Mutating a minibinder against a Gloeobacter putative restriction endonuclease domain

The target is a putative restriction endonuclease domain-containing protein from Gloeobacter.

Target sequence: MIARLKQSLLGWVEPLGLGVVLDRGGCNATAPDLAFLAMNRLRNAPFRLGLPVPDLVVKVESAPSQREALTRQIQSWLDRGVVVCLLVETWAKTVSIFREGQVVTLGLEEVLSLPEILPGWEWKLAAL

Starting binder, 63 residues: MPSRLSPEERRYARLLKRFIEAYERDVGEGERFFAEYGEPSPASIADMYQLAKVRYAELLARD

Co-folded model of the target and the binder:
């Protein structure tokens, strides 16, 4: 499901040197399913071996019953400095975009863009 | 050529290089290195290696 999103991000980010796309590798349920860190974030990060605060976090919601817990987790990430969180609602075939103070939900007929962190990148939600 | 890196940046570049080299010799060496010198992270060791390579390359480009 999110593998196509990962490939779209990588295909945009890597040739242009925009940053790093990471995934959890399937090993930690509390971790994001995908993360993106822009080069500016990397340049300004502490000089430690660790994961800096990402610009983008993506999490999958497989059932509506997960929404309340995932929303709390998303708010925690935004509070720590994540710029955008995506919740991929596979049960509804939608994507919710969480930014500080707002939520926007897109359906399959729409195109996702995140100009504040990935200028020029677009992703057709029909590819879910 | 004059270095554009601060002493702290050079120390960090050496730390990154050591981690990268350990991981490239053996994933288990990379894991042990990260356990000793790294911060706990939800990301996989492979992701931490990828990040280290990008950060190291960025520092070298400024040197």
């Amino acid at each position: 499901m999110i593998a196509r999103l990962k490939q779209s991000l990588l295909g945009w980010v890597e040739p242009l040197g925009l940053g790093v796309v990471l995934d959890r590798g399937g090993c930690n349920a509390t971790a994001p399913d995908l993360a993106f860190l822009a080069m500016n974030r990397l340049r300004n990060a502490p000089f430690r071996l660790g994961l800096p605060v990402p610009d983008l976090v993506v999490k999958v919601e497989s059932a509506p019953s997960q929404r309340e817990a995932l929303t709390r987790q998303i708010q925690s990430w935004l509070d720590r400095g994540v710029v955008v969180c995506l919740l991929v609602e596979t049960w509804a075939k939608t994507v919710s975009i969480f930014r500080e103070g707002q939520v926007v939900t897109l359906g399959l007929e729409e195109v996702l863009s995140l100009p504040e962190i990935l200028p020029g990148w677009e992703w057709k939600l029909a590819a879910l | 050529m004059p270095s554009r890196l601060s002493p702290e940046e050079r120390r960090y570049a050496r730390l990154l290089k050591r981690f990268i080299e350990a991981y490239e010799r053996d994933v288990g060496e990379g894991e042990r290195f990260f356990a000793e010198y790294g911060e706990p992270s939800p990301a996989s060791i492979a992701d931490m290696y990828q990040l280290a390579k990008v950060r190291y390359a960025e520092l070298l480009a400024r040197d």

Every structure and outcome described here is a prediction, and none comes from measurement.

1. The first round mutates L to V at binder position 51, in helix 3, where leucine packs against target L42 and L51. With valine in place, predicted binding is about the same as for the starting design, which is kept. Valine touches target L22 instead, so one hydrophobic contact may make up for the others.

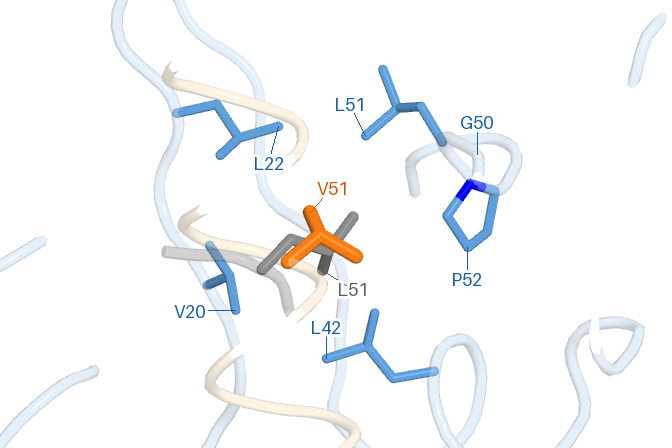
L to V at binder position 51 near target L22, L42 and L51, with the old side chain gray, the new one orange and target residues blue. Each close-up shows one of several predicted models, with close polar atoms joined by dashes; the description keeps to bonds found in a majority of the models.

2. Next comes P to Y at position 42, a loop residue resting on target L51. The variant is predicted to be an improved binder and becomes the best design so far. Tyrosine keeps that contact and reaches target A31 and P32, while binder S41 gains a contact with target L51. The large ring probably covers nonpolar surface beyond proline's reach.

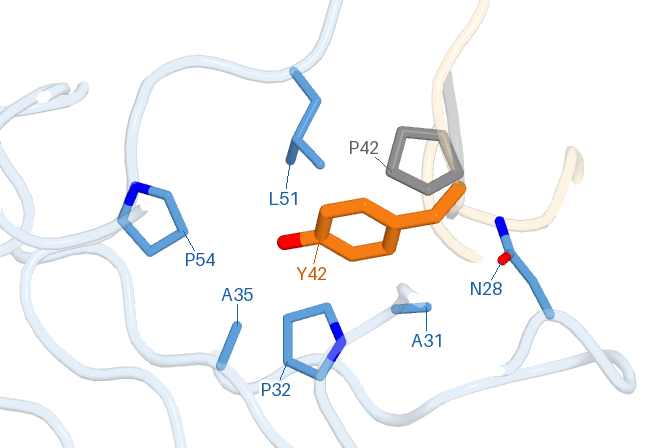
P to Y at position 42, with target N28, A31, P32 and L51.

3. This round pairs S to G at position 41 with R to H at position 55. The loop serine touches target L51, and the helix 3 arginine hydrogen-bonds to the backbone of target L42, A45 and P46. Carrying both mutations, the modelled complex appears far less stable than that of the best design so far. No reliable binding pose emerges. Histidine is probably too short to replace arginine's bonds, although glycine could also loosen the loop.

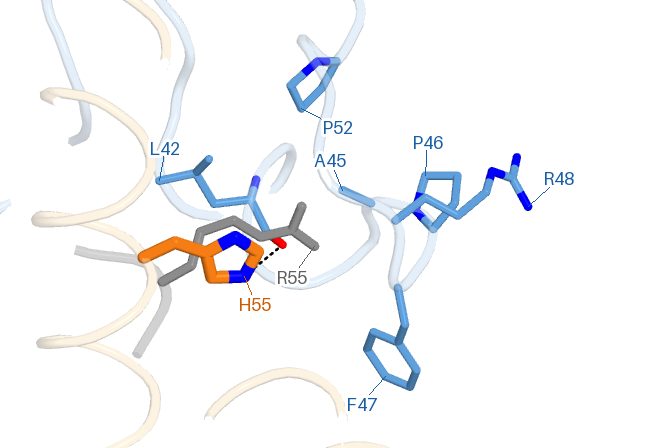
R to H at position 55, with target L42, A45 and P46.

4. The mutations are Y to F at position 12 and E to V at position 39. In helix 1, Y12 lies against target F47 and R48 and hydrogen-bonds to the latter's backbone. The loop residue E39 forms a salt bridge with target R48 and a backbone hydrogen bond with target L49. The predicted effect is that binding gets stronger, and both mutations are carried forward. Phenylalanine keeps the packing without the hydrogen bond. Valine gives up the salt bridge, retains the backbone bond and packs against target R48, L49 and G50. Nonpolar coverage may outweigh the lost polar interactions, but neither mutation can be credited alone.

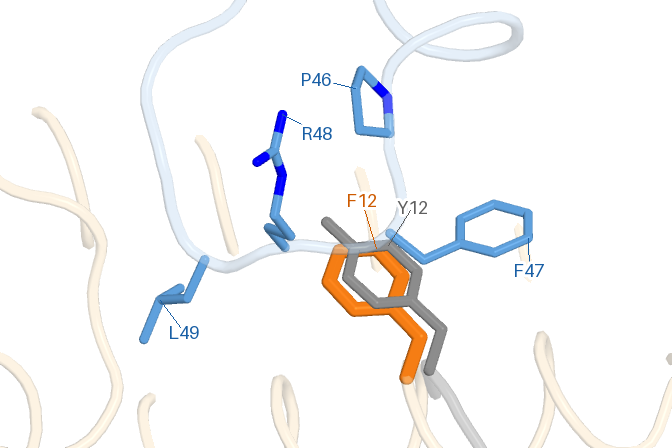
Y to F at position 12, with target F47, R48 and L49.

5. Consider F to I at position 19, where a helix 1 ring packs against target L49, together with S to L at position 44, where a loop serine grazes target G25. The pair is predicted to hurt binding severely and is dropped. The variant finds no convincing pose. Losing the ring may weaken the packing around target L49, or leucine may crowd the loop.

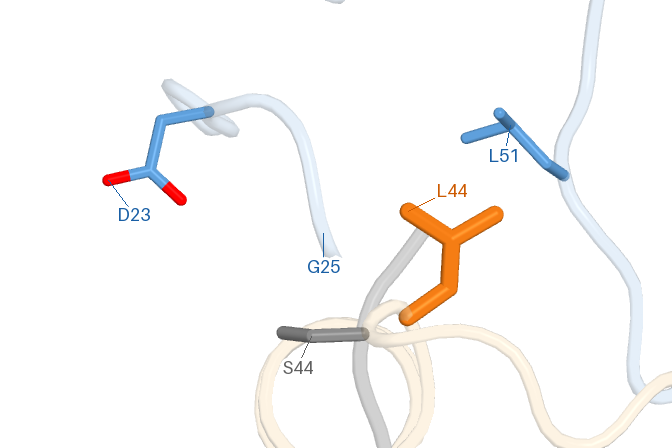
S to L at position 44, with the variant laid onto the earlier design's pose beside target D23, G25 and L51.

6. This round combines E to S at position 8, which touches target F47, with A to Y at position 52, which is only just within reach of target L49. Predicted affinity is reduced, so neither is kept. Serine still touches F47, and the new tyrosine packs against target L49 and hydrogen-bonds to the backbone of target G50. However, binder V39 and S41 each lose a contact, and binder Y42 trades target A31 for A35, P52 and P54. The added bulk may disturb the neighbouring loop.

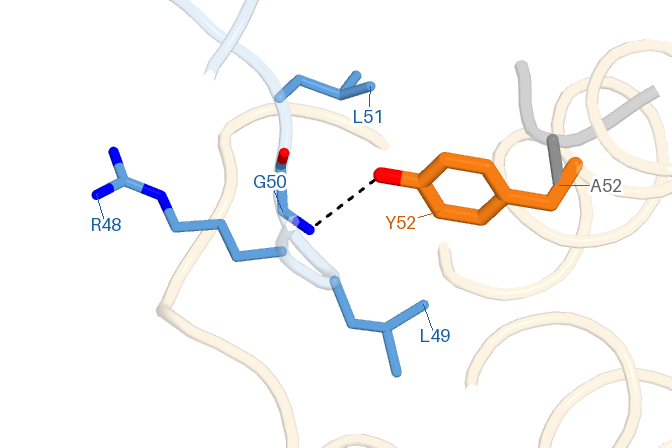
A to Y at position 52, with target L49, G50 and L51.

7. The mutation is Y to H at position 37, a helix 2 residue that only brushes target L49. With histidine in place, computed binding is about the same as for the best design so far, and tyrosine stays. The contact remains marginal, which probably explains the indifference.

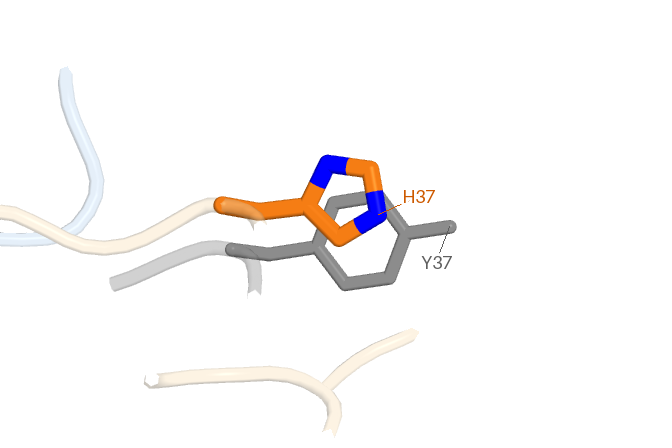
Y to H at position 37, with no target residue close enough to be drawn.

8. Also in helix 2, F to I at position 34 replaces a ring that packs against target L49. The variant is predicted to be a badly compromised binder and is set aside. Isoleucine still touches L49, as binder L15 now does too, so the contacts do not explain the loss. The ring may be needed to fill space between the binder's helices.

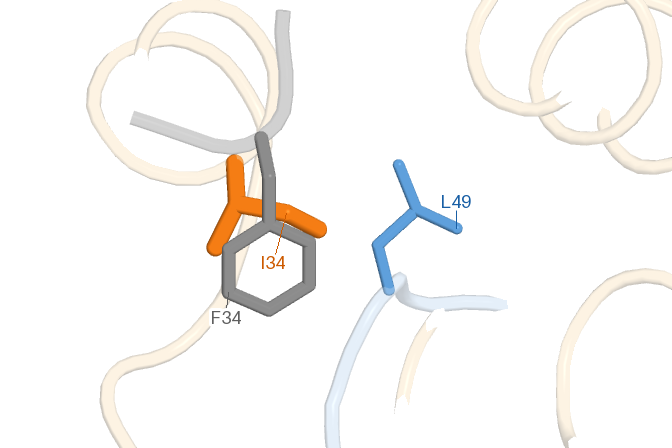
F to I at position 34, with target L49.

9. Two mutations fall in helix 3: D to N at position 47 and Q to I at position 50. The aspartate touches target L22 and hydrogen-bonds to the backbone of target D23, close to that residue's negative charge. The glutamine has no consistent partner at this stage. Carrying both, the modelled complex appears more stable, and the variant becomes the best design so far. Asparagine keeps aspartate's contacts without its charge, and isoleucine packs against target L22. Relieved repulsion and added hydrophobic contact are both plausible causes.

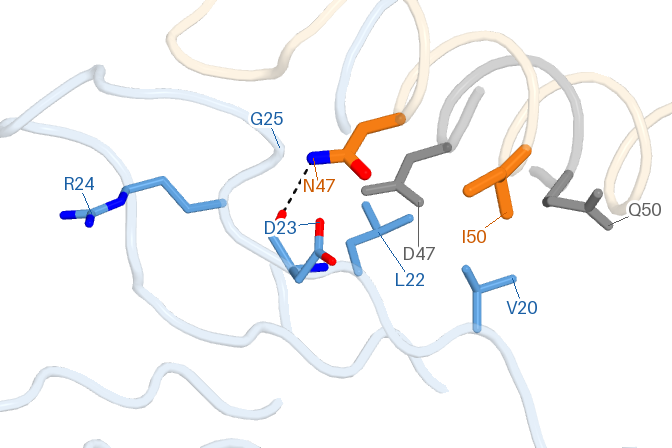
D to N at position 47 and Q to I at position 50, with target V20, L22 and D23.

10. This round joins F to Y at position 12, against target F47 and R48, with F to I at position 34, against target L49. The likely effect is that predicted binding gets much weaker, and both are discarded. Tyrosine regains its hydrogen bond to the target R48 backbone, but binder V39 and S41 lose packing. Isoleucine at 34 was very costly alone in round 8, so it could account for this result.

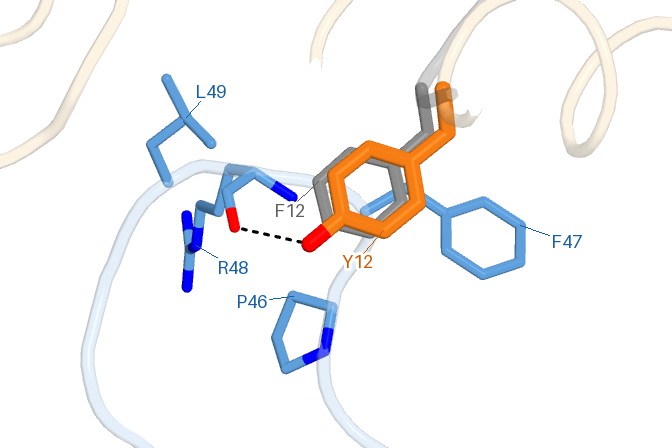
F to Y at position 12, with target P46, F47, R48 and L49.

11. Take S to M at position 41, which touches target L51, with N to D at position 47, beside target L22 and D23. Together they are predicted to hurt binding greatly and are not retained. Methionine leaves target L51 and only skims target N28, while aspartate again puts a negative charge near D23. Binder I50 also loses target L22. Poor loop fit and repulsion may both contribute.

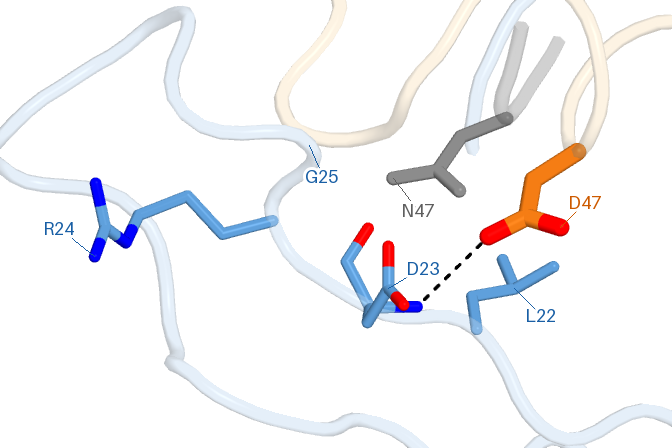
N to D at position 47, with target L22, D23 and R24.

12. The mutation is E to Y at position 9, where helix 1 meets target F47. Predicted affinity is reduced, and glutamate stays. Tyrosine also packs against F47, but binder V39 loses its packing on target L49 and G50. The larger residue may slightly alter how the binder sits.

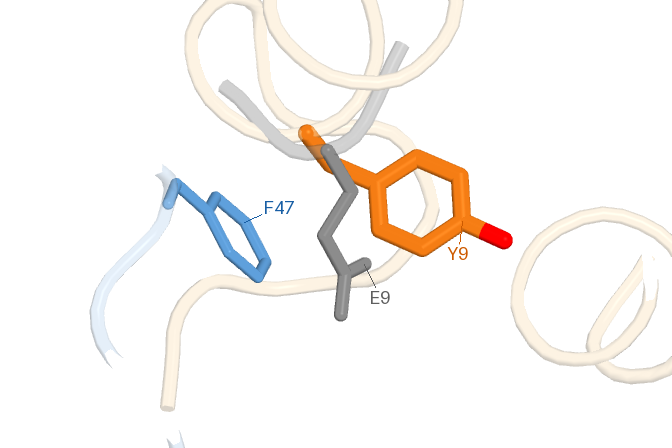
E to Y at position 9, with target F47.

13. Here F to Y at position 12 accompanies F to L at position 19. The first ring contacts target F47 and R48, and the second target L49. With both mutations in place, predicted binding is far weaker than for the best design so far, which stands. No dependable pose is found. Since earlier designs accommodate Y12, and round 5 also removed F19 and lost its pose, suspicion falls on position 19.

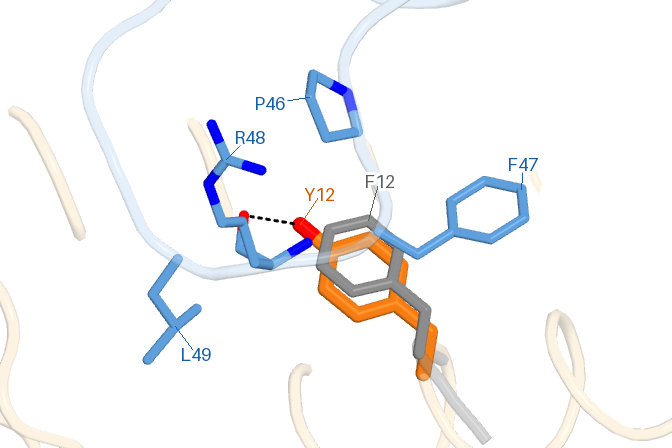
F to Y at position 12, with target F47, R48 and L49.

14. This round makes E to Q at position 8, against target F47, and I to F at position 50, against target L22. The variant is modelled as a severely compromised binder and is dropped. Glutamine keeps its contact, but phenylalanine touches target V20 instead of L22, and binder V39 and S41 lose packing. The ring may be too bulky here, though the lost charge at position 8 could also matter.

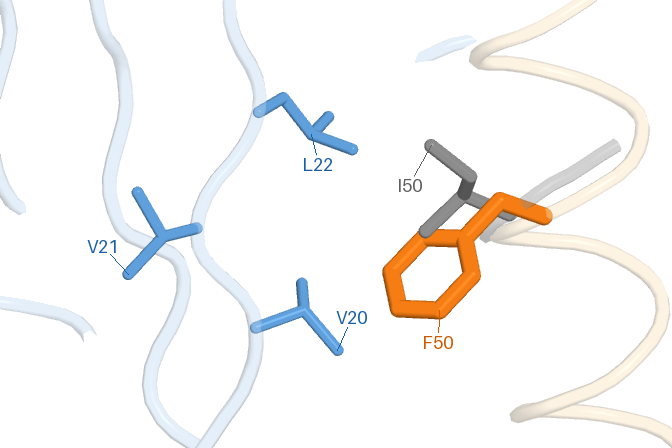
I to F at position 50, with target V20, V21 and L22.

15. The mutations are Y to Q at position 42 and L to V at position 51. The tyrosine covers target A31, P32 and L51, and its backbone hydrogen-bonds to target N28. The leucine touches target L42 and L51. Carrying the pair, the predicted complex appears much less stable, so neither is kept. The pose shifts, glutamine makes no lasting contact, valine retains only target L42, and binder V39 loses its backbone bond. Valine was tolerated in round 1, which points to the missing tyrosine ring as the likelier cause.

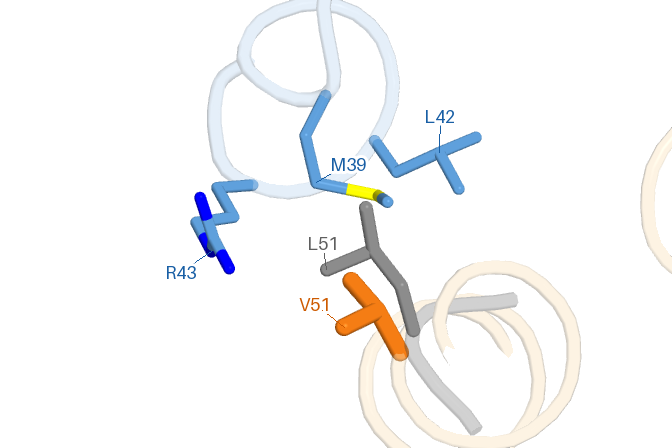
L to V at position 51, with the old binder laid onto the new pose beside target M39, L42 and R43.

16. Next are V to D at position 39, which packs on target R48, L49 and G50, and N to M at position 47, which touches target L22 and bonds to the D23 backbone. The predicted effect is that binding gets weaker, and the pair is discarded. Aspartate forms a salt bridge with target R48 but gives up packing on L49 and G50. Methionine spreads over target L22, D23, R24, P32 and L34 without the hydrogen bond. These gains apparently fail to repay the losses.

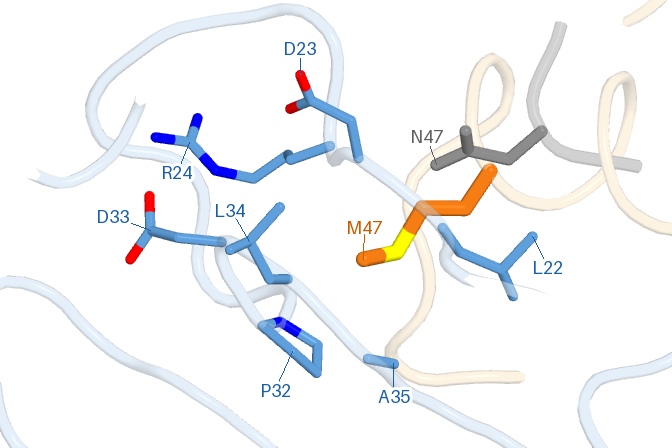
N to M at position 47, with target L22, D23, R24, P32 and L34.

17. Consider E to I at position 9, against target F47, with N to V at position 47, against target L22 and D23. The combination is predicted to hurt binding heavily and is not kept. Isoleucine still touches F47 and valine L22, but the bond to the D23 backbone disappears, and binder V39 and I50 lose packing. The missing hydrogen bond may matter, although replacing E9 was also unfavorable in round 12.

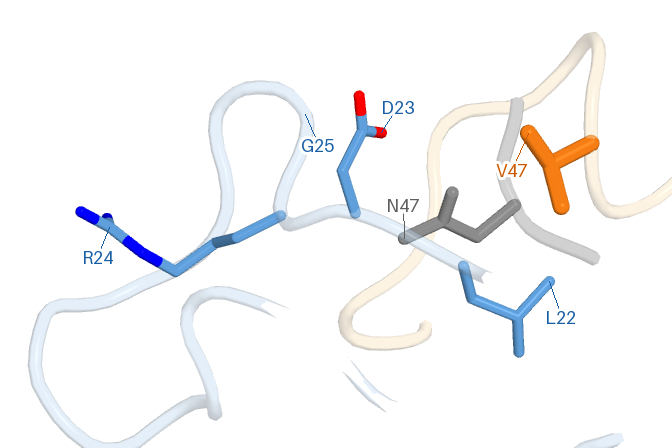
N to V at position 47, with target L22, D23, R24 and G25.

The best design overall comes from round 9 and is predicted to bind far better than the start. It carries Y to F at position 12, E to V at 39, P to Y at 42, D to N at 47 and Q to I at 50.

Final sequence: MPSRLSPEERRFARLLKRFIEAYERDVGEGERFFAEYGVPSYASIANMYILAKVRYAELLARD

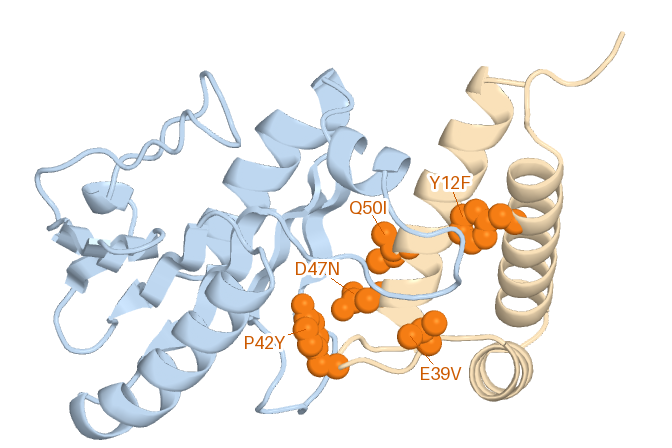
The whole final complex, with the target pale blue, the binder pale orange and the side chains that differ from the start as orange spheres.

The predictions favor a binder that covers the target's loop from F47 to L51 with nonpolar side chains: phenylalanines at binder positions 12, 19, 33 and 34, methionine at 48, and valine at 39, whose backbone bonds to target L49. An aromatic ring at binder position 42 extends this coverage to target A31 and P32. In binder helix 3, they favor a neutral hydrogen-bonding residue at 47 and aliphatic residues at 50, 51 and 54. That helix also keeps R55 for its bonds to the target backbone and E58 for its salt bridge with target R43.

The clearest changes to avoid are isoleucine at binder position 34 and tyrosine at 9. Paired mutations also argue, less directly, against removing the rings at 19 and 42, replacing E8, S41 or R55, adding bulk at 44, 50 or 52, and placing a negative charge beside target D23.